An aspartate in a short loop between two helical stretches marked this site on a DUF2288 domain-containing protein from Pseudomonadota. The binder was a nanobody, numbered here sequentially along its chain, as is the target. All structures and outcomes below are model predictions, untested by experiment.

Target sequence: MTEPIELMRAKLNTETAKTDWAELRPFFAKGQLIKVDNRLDLVDVAAHIAADDTESVREWMMSGQLVKLDDKTALDWEERKPAIWTVVLAPWILVQERGH

Starting nanobody: QVQLQESGGGLVQAGGSLRLSCAASEHTDNILSKGWFRQAPGKEREFVAAIRQIYGRTYYADSVKGRFTISRDNAKRTQYLQMSSLKPEDTAVYYCAASPGYVPVNVEKEYDYWGQGTQVTVSS

Predicted starting complex, target first:
């Protein structure tokens, strides 16, 4: 790890995309969607994963703030079609519903 | 429960190469950390290499950097350790390991699933 978190955050911010559920559905079927809790900054979480901040990432996962998208949420998004923001950290896609 | 099976060990001359494989008994899409450890006779088991499922970042013990490469084939539920420029000091039983947690990659007690081990012997 040689890159400051601040630089990584800036890069990932430009790579954040608004995506419709229809485009994400195939990746849900593959188990590749990771939901980020609305109280967290999506880009900040992505930067910490990319920089392998093990302590922060582990704590977010243990507290349920960073979890594989479940069926209940997928059904909800299918019905409501909300704006969904994404950051790709292959093979996974971080997803977050904004505006609530 | 995930069960792991290593293969590809054997006898090889110093300077040679081997590729170890670790096959999983079921889907590993809920696994976040995958690793290799080794244990030489009379020594404690030590970290060799690991890969994060998220972003695919790889880690290596200093003693193997530049010589070993960890990789995976998710379609085959298999992870690999390519070993090159082997030395007699690499002689050990090699174990693959996996965890559903985002764990410190070099801490063996953080891994939940373990293979039975495969012997690698490097002769001079």
């Amino acid at each position: 790890m040689t890159e400051p978190i601040e630089l990584m955050r800036a890069k990932l911010n430009t790579e954040t995309a608004k995506t419709d559920w229809a485009e994400l559905r195939p990746f849900f079927a593959k188990g590749q969607l990771i939901k980020v809790d609305n109280r967290l900054d999506l880009v900040d979480v992505a930067a910490h994963i990319a920089a392998d901040d093990t302590e922060s990432v582990r704590e977010w996962m243990m507290s349920g703030q960073l979890v594989k998208l479940d069926d209940k949420t997928a059904l909800d998004w299918e019905e409501r079609k909300p704006a969904i923001w994404t950051v790709v950290l292959a093979p996974w896609i971080l997803v977050q519903e904004r505006g609530h | 429960q995930v069960q792991l099976q290593e293969s590809g060990g054997g006898l090889v001359q110093a300077g040679g190469s081997l590729r170890l494989s670790c096959a999983a008994s079921e889907h590993t899409d809920n696994i976040l950390s995958k690793g290799w450890f080794r244990q030489a006779p009379g020594k404690e088991r030590e970290f060799v290499a690991a890969i994060r499922q998220i972003y695919g970042r790889t880690y290596y013990a200093d003693s193997v950097k530049g010589r070993f490469t960890i990789s995976r084939d998710n379609a085959k539920r298999t992870q690999y350790l390519q070993m090159s420029s082997l030395k007699p000091e690499d002689t050990a039983v090699y174990y693959c390991a996996a965890s559903p947690g985002y764990v410190p990659v070099n801490v063996e007690k953080e891994y939940d699933y373990w293979g039975q081990g495969t012997q690698v012997t490097v002769s001079s």

In the starting model, the target's aspartate, D52, formed a salt bridge with binder R52 and hydrogen bonds with binder Y59 and Y102. Binder L32, Q53 and I54 gathered around target W92, while binder E110 paired with target R58. Each trial modified the best design so far, the incumbent, and was compared with it.

## Trial 1

The replacements were Y55->I/R57->Y/P104->S. In CDR2, Y55 had rested on target A50 and L89, with a backbone hydrogen bond to A90, and R57 had contacted target D52 and hydrogen-bonded to the A50 backbone. P104, in CDR3, had grazed target T54 and R58. The variant ranked far worse and had no reliable pose. Disturbing two CDR2 contacts at once may have been responsible.

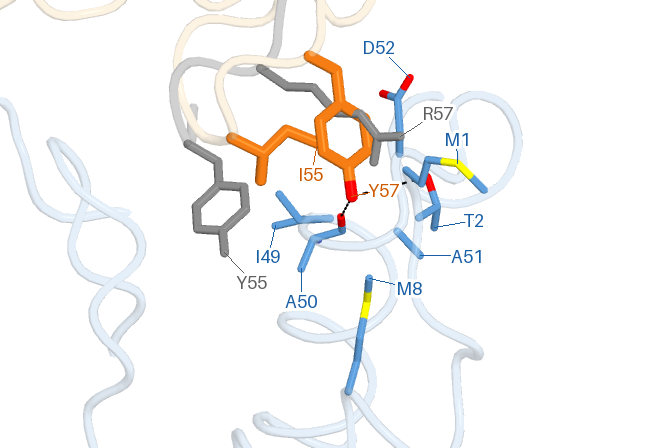
Y55->I/R57->Y near target I49, A50 and D52, with old side chains in gray, new ones in orange and target residues in blue. Throughout, dashed lines are the polar contacts of just the one model drawn; the text follows the consensus of the predictions, so the two can differ.

## Trial 2

R52->K/Y59->E/Y102->L altered the binder residues hydrogen-bonded or salt-bridged to target D52. R52 had also bonded to target T54, and Y102 had covered T54, V57 and M61. This was predicted to impair binding severely, and no dependable complex emerged. Leucine cannot donate a side-chain hydrogen bond, and glutamate would probably repel the aspartate.

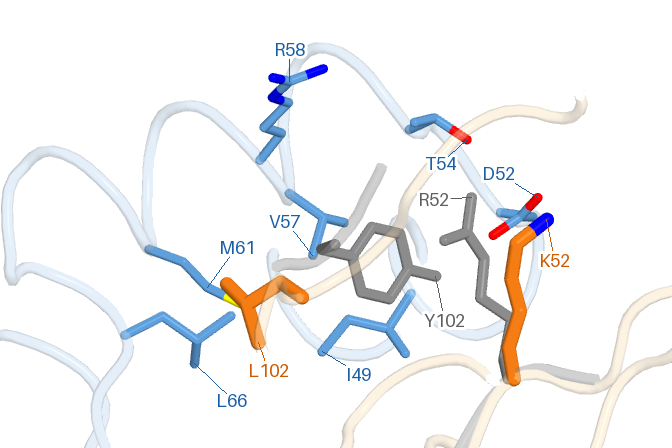
R52->K/Y102->L, superposed on the incumbent's pose, near target D52, T54 and M61.

## Trial 3

Y59->R exchanged a CDR2 tyrosine that had leaned on target D52 and hydrogen-bonded to it. The modelled interface improved, and the variant became the incumbent. R59 kept the packing, formed a salt bridge with D52 and hydrogen-bonded to its backbone, while binder R52 also settled against it. A long, positively charged donor apparently suited the aspartate better than a neutral hydroxyl.

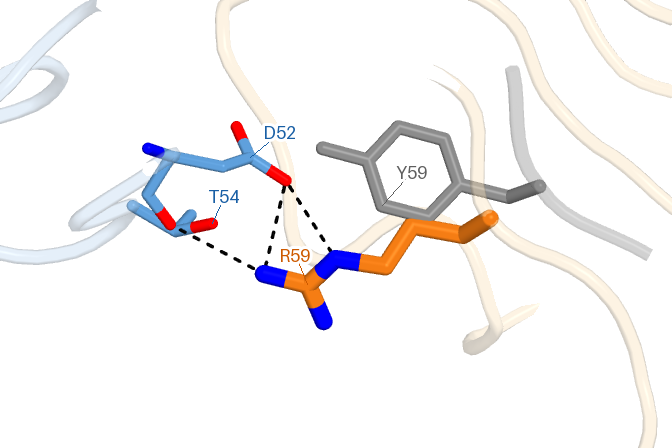
Y59->R beside target D52 and T54.

## Trial 4

This trial combined I31->A/Q53->L/R57->N. I31, in CDR1, had made no lasting contact, Q53 had lain against target W92, and R57 now only rested on target D52. The result was a better predicted binder, and all three replacements were carried forward.

A31 remained out of contact, and L53 packed on target P91. N57 stayed against D52 and hydrogen-bonded to the backbone of target I49 and A50, plausibly because its short amide fitted the end of that helix. No replacement could be credited individually.

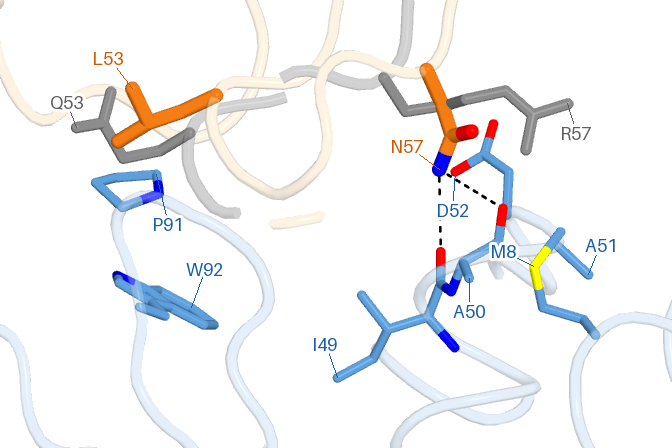
Q53->L/R57->N near target I49, A50, D52, P91 and W92.

## Trial 5

Y102->W/P104->R/E108->G were all in CDR3. Y102 had hydrogen-bonded to target D52 and covered T54, V57 and M61; P104 had packed on target T54 and R58; E108 had no steady partner. The variant ranked much worse and could not be placed reliably. Trading a proline away while adding a glycine may have loosened the loop.

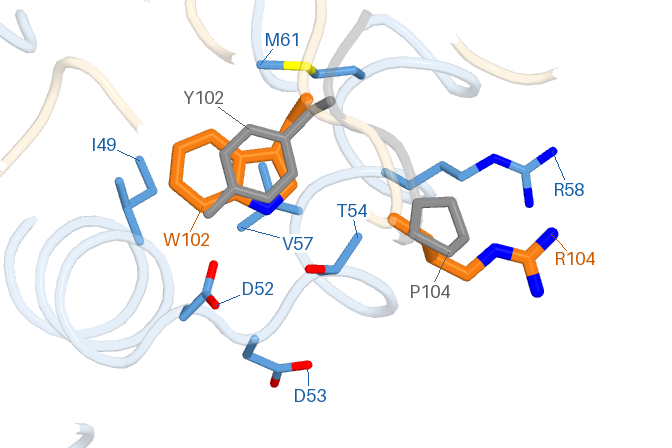
Y102->W/P104->R near target D52, T54, R58 and M61.

## Trial 6

In S33->G/N57->R/P104->R, the CDR1 serine had made no lasting contact, N57 had held the backbone of target I49 and A50, and P104 had touched target T54 and R58. The combination was expected to hurt greatly, and its pose was uncertain. Removing the asparagine's hydrogen bonds may have contributed, although arginine had been accommodated at 57 earlier.

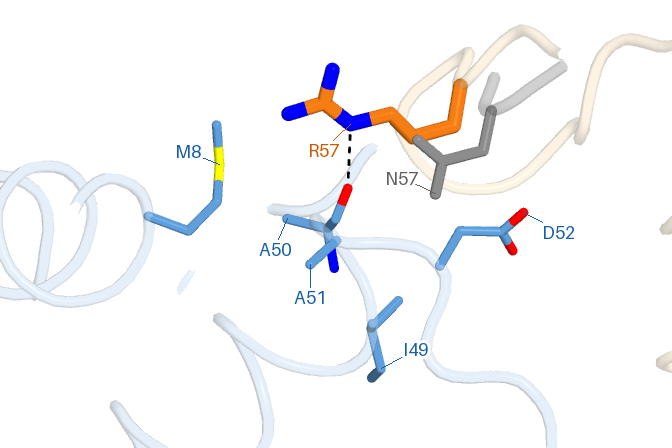
N57->R near target I49, A50 and D52.

## Trial 7

Y102->W was tested alone, replacing the ring that had spanned target T54, V57 and M61 and hydrogen-bonded to D52. The modelled interface deteriorated sharply. Tryptophan kept the packing and extended it to target I49 and R58, but the bond to D52 disappeared. Broader coverage apparently did not compensate for that polar contact.

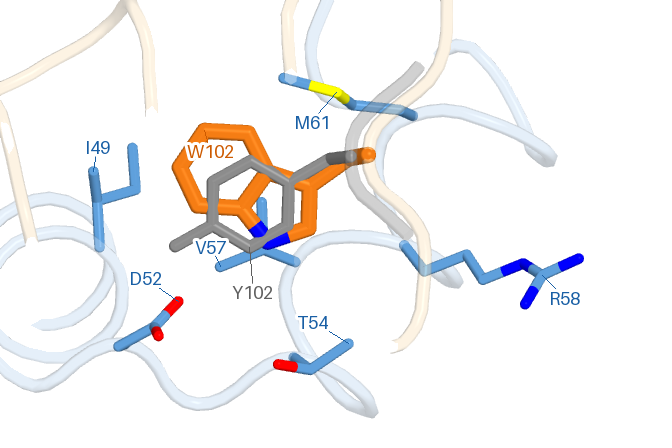
Y102->W among target I49, D52, T54, V57, R58 and M61.

## Trial 8

Y102->W/V103->P/P104->R changed consecutive CDR3 residues. Y102 had bonded to target D52 and covered the adjoining helix, V103 had brushed target T54 and R58, and P104 had packed on both. The set was predicted to improve binding and gave the new incumbent.

This time W102 both hydrogen-bonded to D52 and packed on target I49, T54, V57, R58 and M61. P103 only grazed T54, and R104 lay against target R58 despite their like charges. Elsewhere, binder I54 gained contact with target I34, and binder Y55 lost its backbone bond to target A90. Comparison with trials 5 and 7 suggested that P103 helped orient the indole, but the proline was never tested alone.

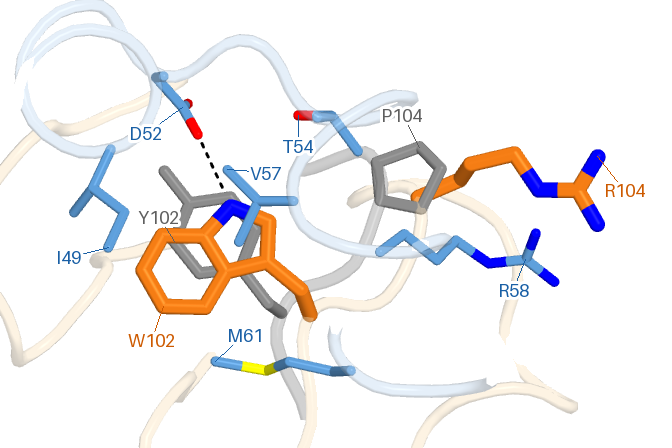
Y102->W/P104->R near target I49, D52, T54, R58 and M61.

## Trial 9

P100->R/G101->R/E110->P replaced two CDR3 residues that had skimmed target M61, along with the glutamate paired with target R58. The variant was a far poorer predicted binder, without a credible pose. It removed the salt bridge and added positive charge to a loop already facing an arginine, either of which could have been costly.

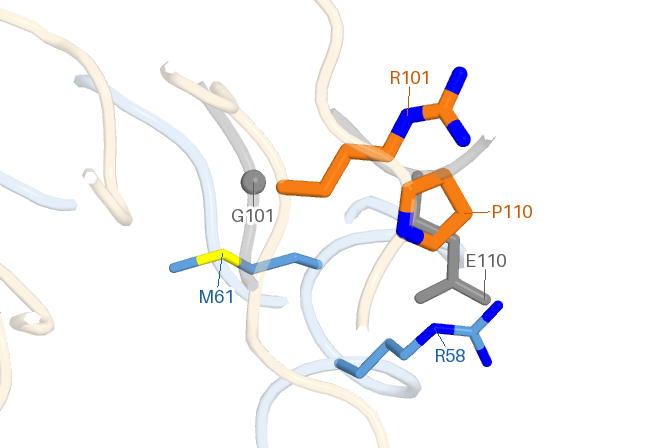
G101->R/E110->P, overlaid on the incumbent's pose, near target R58 and M61.

## Trial 10

Next came L32->V/R52->H/E110->D. L32, in CDR1, had packed on target M61 and W92; R52 had engaged target D52 and T54; E110 had paired with target R58. Predicted binding was strongly impaired, and the placement was unreliable. Each new side chain had less reach, and histidine is mostly uncharged at neutral pH, so both salt bridges may have suffered.

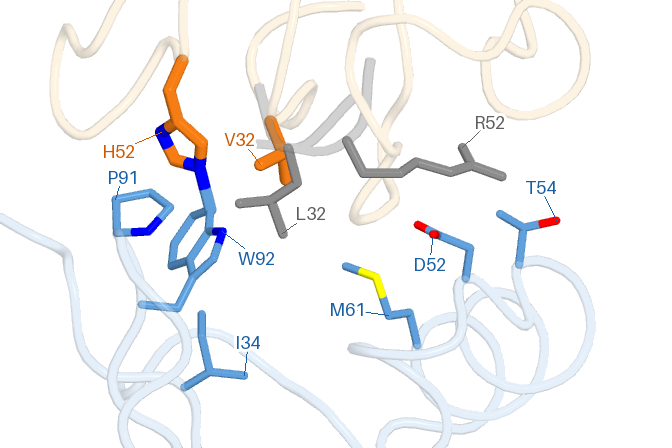
L32->V/R52->H near target D52, T54, M61 and W92.

## Trial 11

R59->Y/G101->F/W102->Y restored two starting tyrosines and enlarged a glycine that had grazed target M61. R59 and W102 had both bonded to target D52, with W102 also covering the adjoining helix. The design ranked far worse and yielded no trustworthy complex. Tyrosine at 59 gave up a salt bridge, and tyrosine at 102 may have fitted the altered loop poorly.

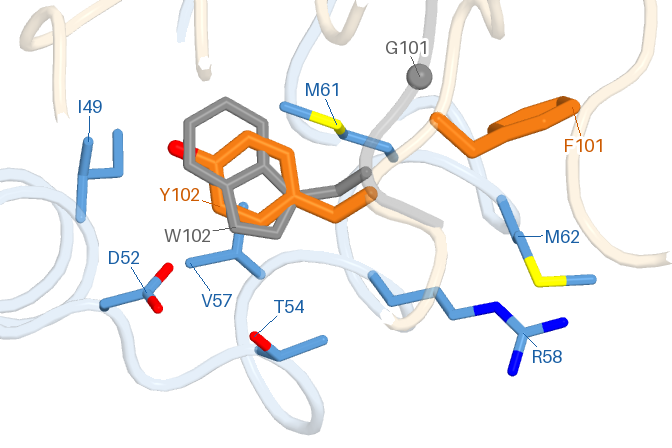
G101->F/W102->Y near target D52, V57, M61 and M62.

## Trial 12

Before Y55->L/G101->N/E110->Y, Y55 had rested on target A50 and L89, G101 had brushed target M61, and E110 had been salt-bridged to target R58. The replacements were expected to hurt substantially, and the binder found no settled position. Losing the aromatic ring at 55 or the negative charge at 110 could have accounted for this.

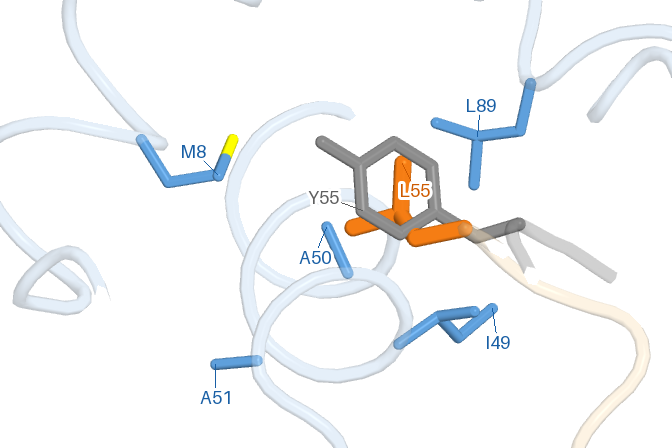
Y55->L, placed on the incumbent's pose, near target A50 and L89.

## Trial 13

W102->Q/P103->Y/R104->E rewrote the middle of CDR3. W102 had bonded to target D52 and covered the helix beside it, P103 had skimmed target T54, and R104 had lain on target R58. The variant ranked much worse, with no dependable pose. Glutamate might have complemented R58, but any such benefit was probably outweighed by losing the indole and the proline.

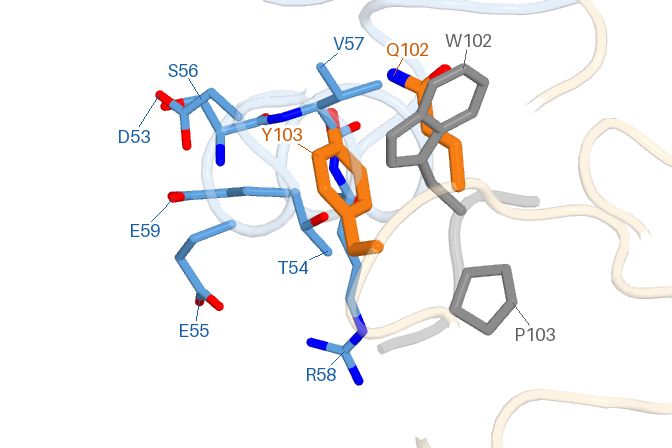
W102->Q/P103->Y, superposed on the incumbent's pose, near target T54, V57 and R58.

## Trial 14

L32->A/I54->L/N57->Y involved CDR1 and CDR2. L32 had touched target M61 and W92, I54 had nestled among target I34, I49, L89 and W92, and N57 had bonded to the backbone of target I49 and A50. This was a markedly poorer predicted binder, and its placement was unresolved. Reduced or reshaped packing around W92 was one plausible cause, and removal of the amide another.

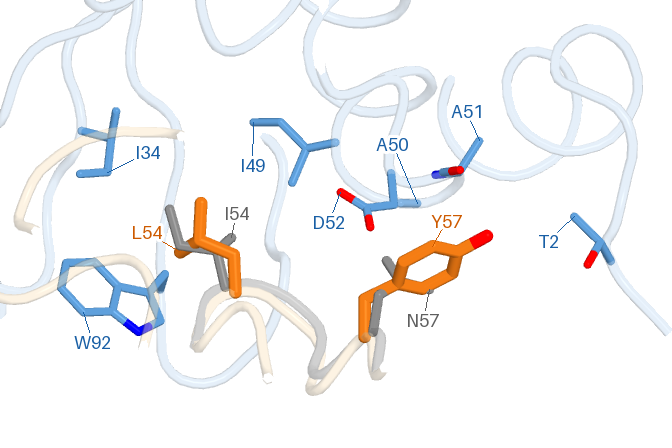
I54->L/N57->Y, overlaid on the incumbent's pose, near target I34, I49, A50 and W92.

## Trial 15

Y55->G/R59->Y/W102->Y removed the ring that had lain on target A50 and L89 and reverted two partners of target D52. The modelled interface deteriorated greatly, leaving no reliable pose. The reversions shared with trial 11 may have been responsible, although glycine at 55 also offered no side chain for packing.

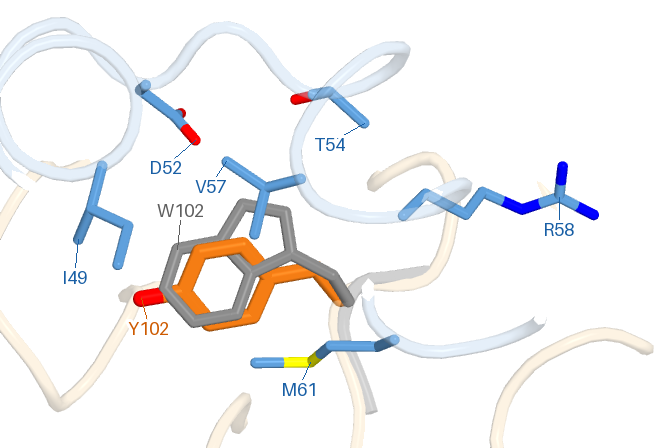
W102->Y, placed on the incumbent's pose, near target D52, T54, V57 and M61.

## Trial 16

G101->Q added a side chain where glycine had only brushed target M61. Predicted binding was essentially unchanged, and the incumbent was retained. Q101 lightly touched target M61 and M62, suggesting that this peripheral position had room for glutamine but gained little from it.

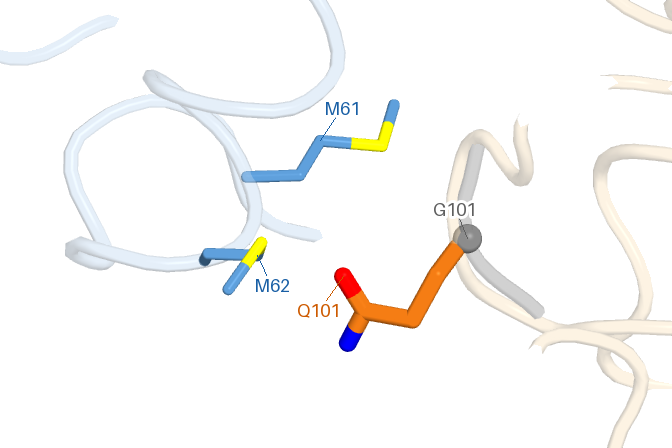
G101->Q beside target M61 and M62.

## Final design and target preferences

The best design came from trial 8 and carried I31->A/Q53->L/R57->N/Y59->R/Y102->W/V103->P/P104->R. It ranked far better than the start, with moderate confidence in its predicted interface.

Final nanobody: QVQLQESGGGLVQAGGSLRLSCAASEHTDNALSKGWFRQAPGKEREFVAAIRLIYGNTRYADSVKGRFTISRDNAKRTQYLQMSSLKPEDTAVYYCAASPGWPRVNVEKEYDYWGQGTQVTVSS

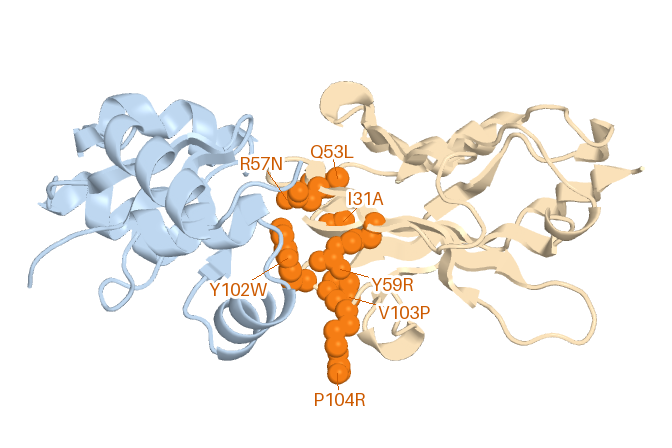
The final complex, with the target in pale blue, the binder in pale orange and side chains that differ from the start as orange spheres.

The predictions favored surrounding target D52 with positive charge and hydrogen-bond donors: arginines at binder 52 and 59, and a ring at 102 that could bond to the aspartate while covering the adjacent helix. Tryptophan was favored there only together with P103 and R104. A small amide at binder 57 suited the backbone of target I49 and A50.

The best model also kept hydrophobic packing from binder L32 and I54 around target W92 and from binder Y55 on target A50 and L89, with binder E110 opposite target R58. Support for these positions was less direct, because they were changed only in combinations.

The predictions argued against weakening the contacts to target D52, even in exchange for more packing, and against combinations that trimmed the hydrophobic side chains or removed the glutamate facing target R58.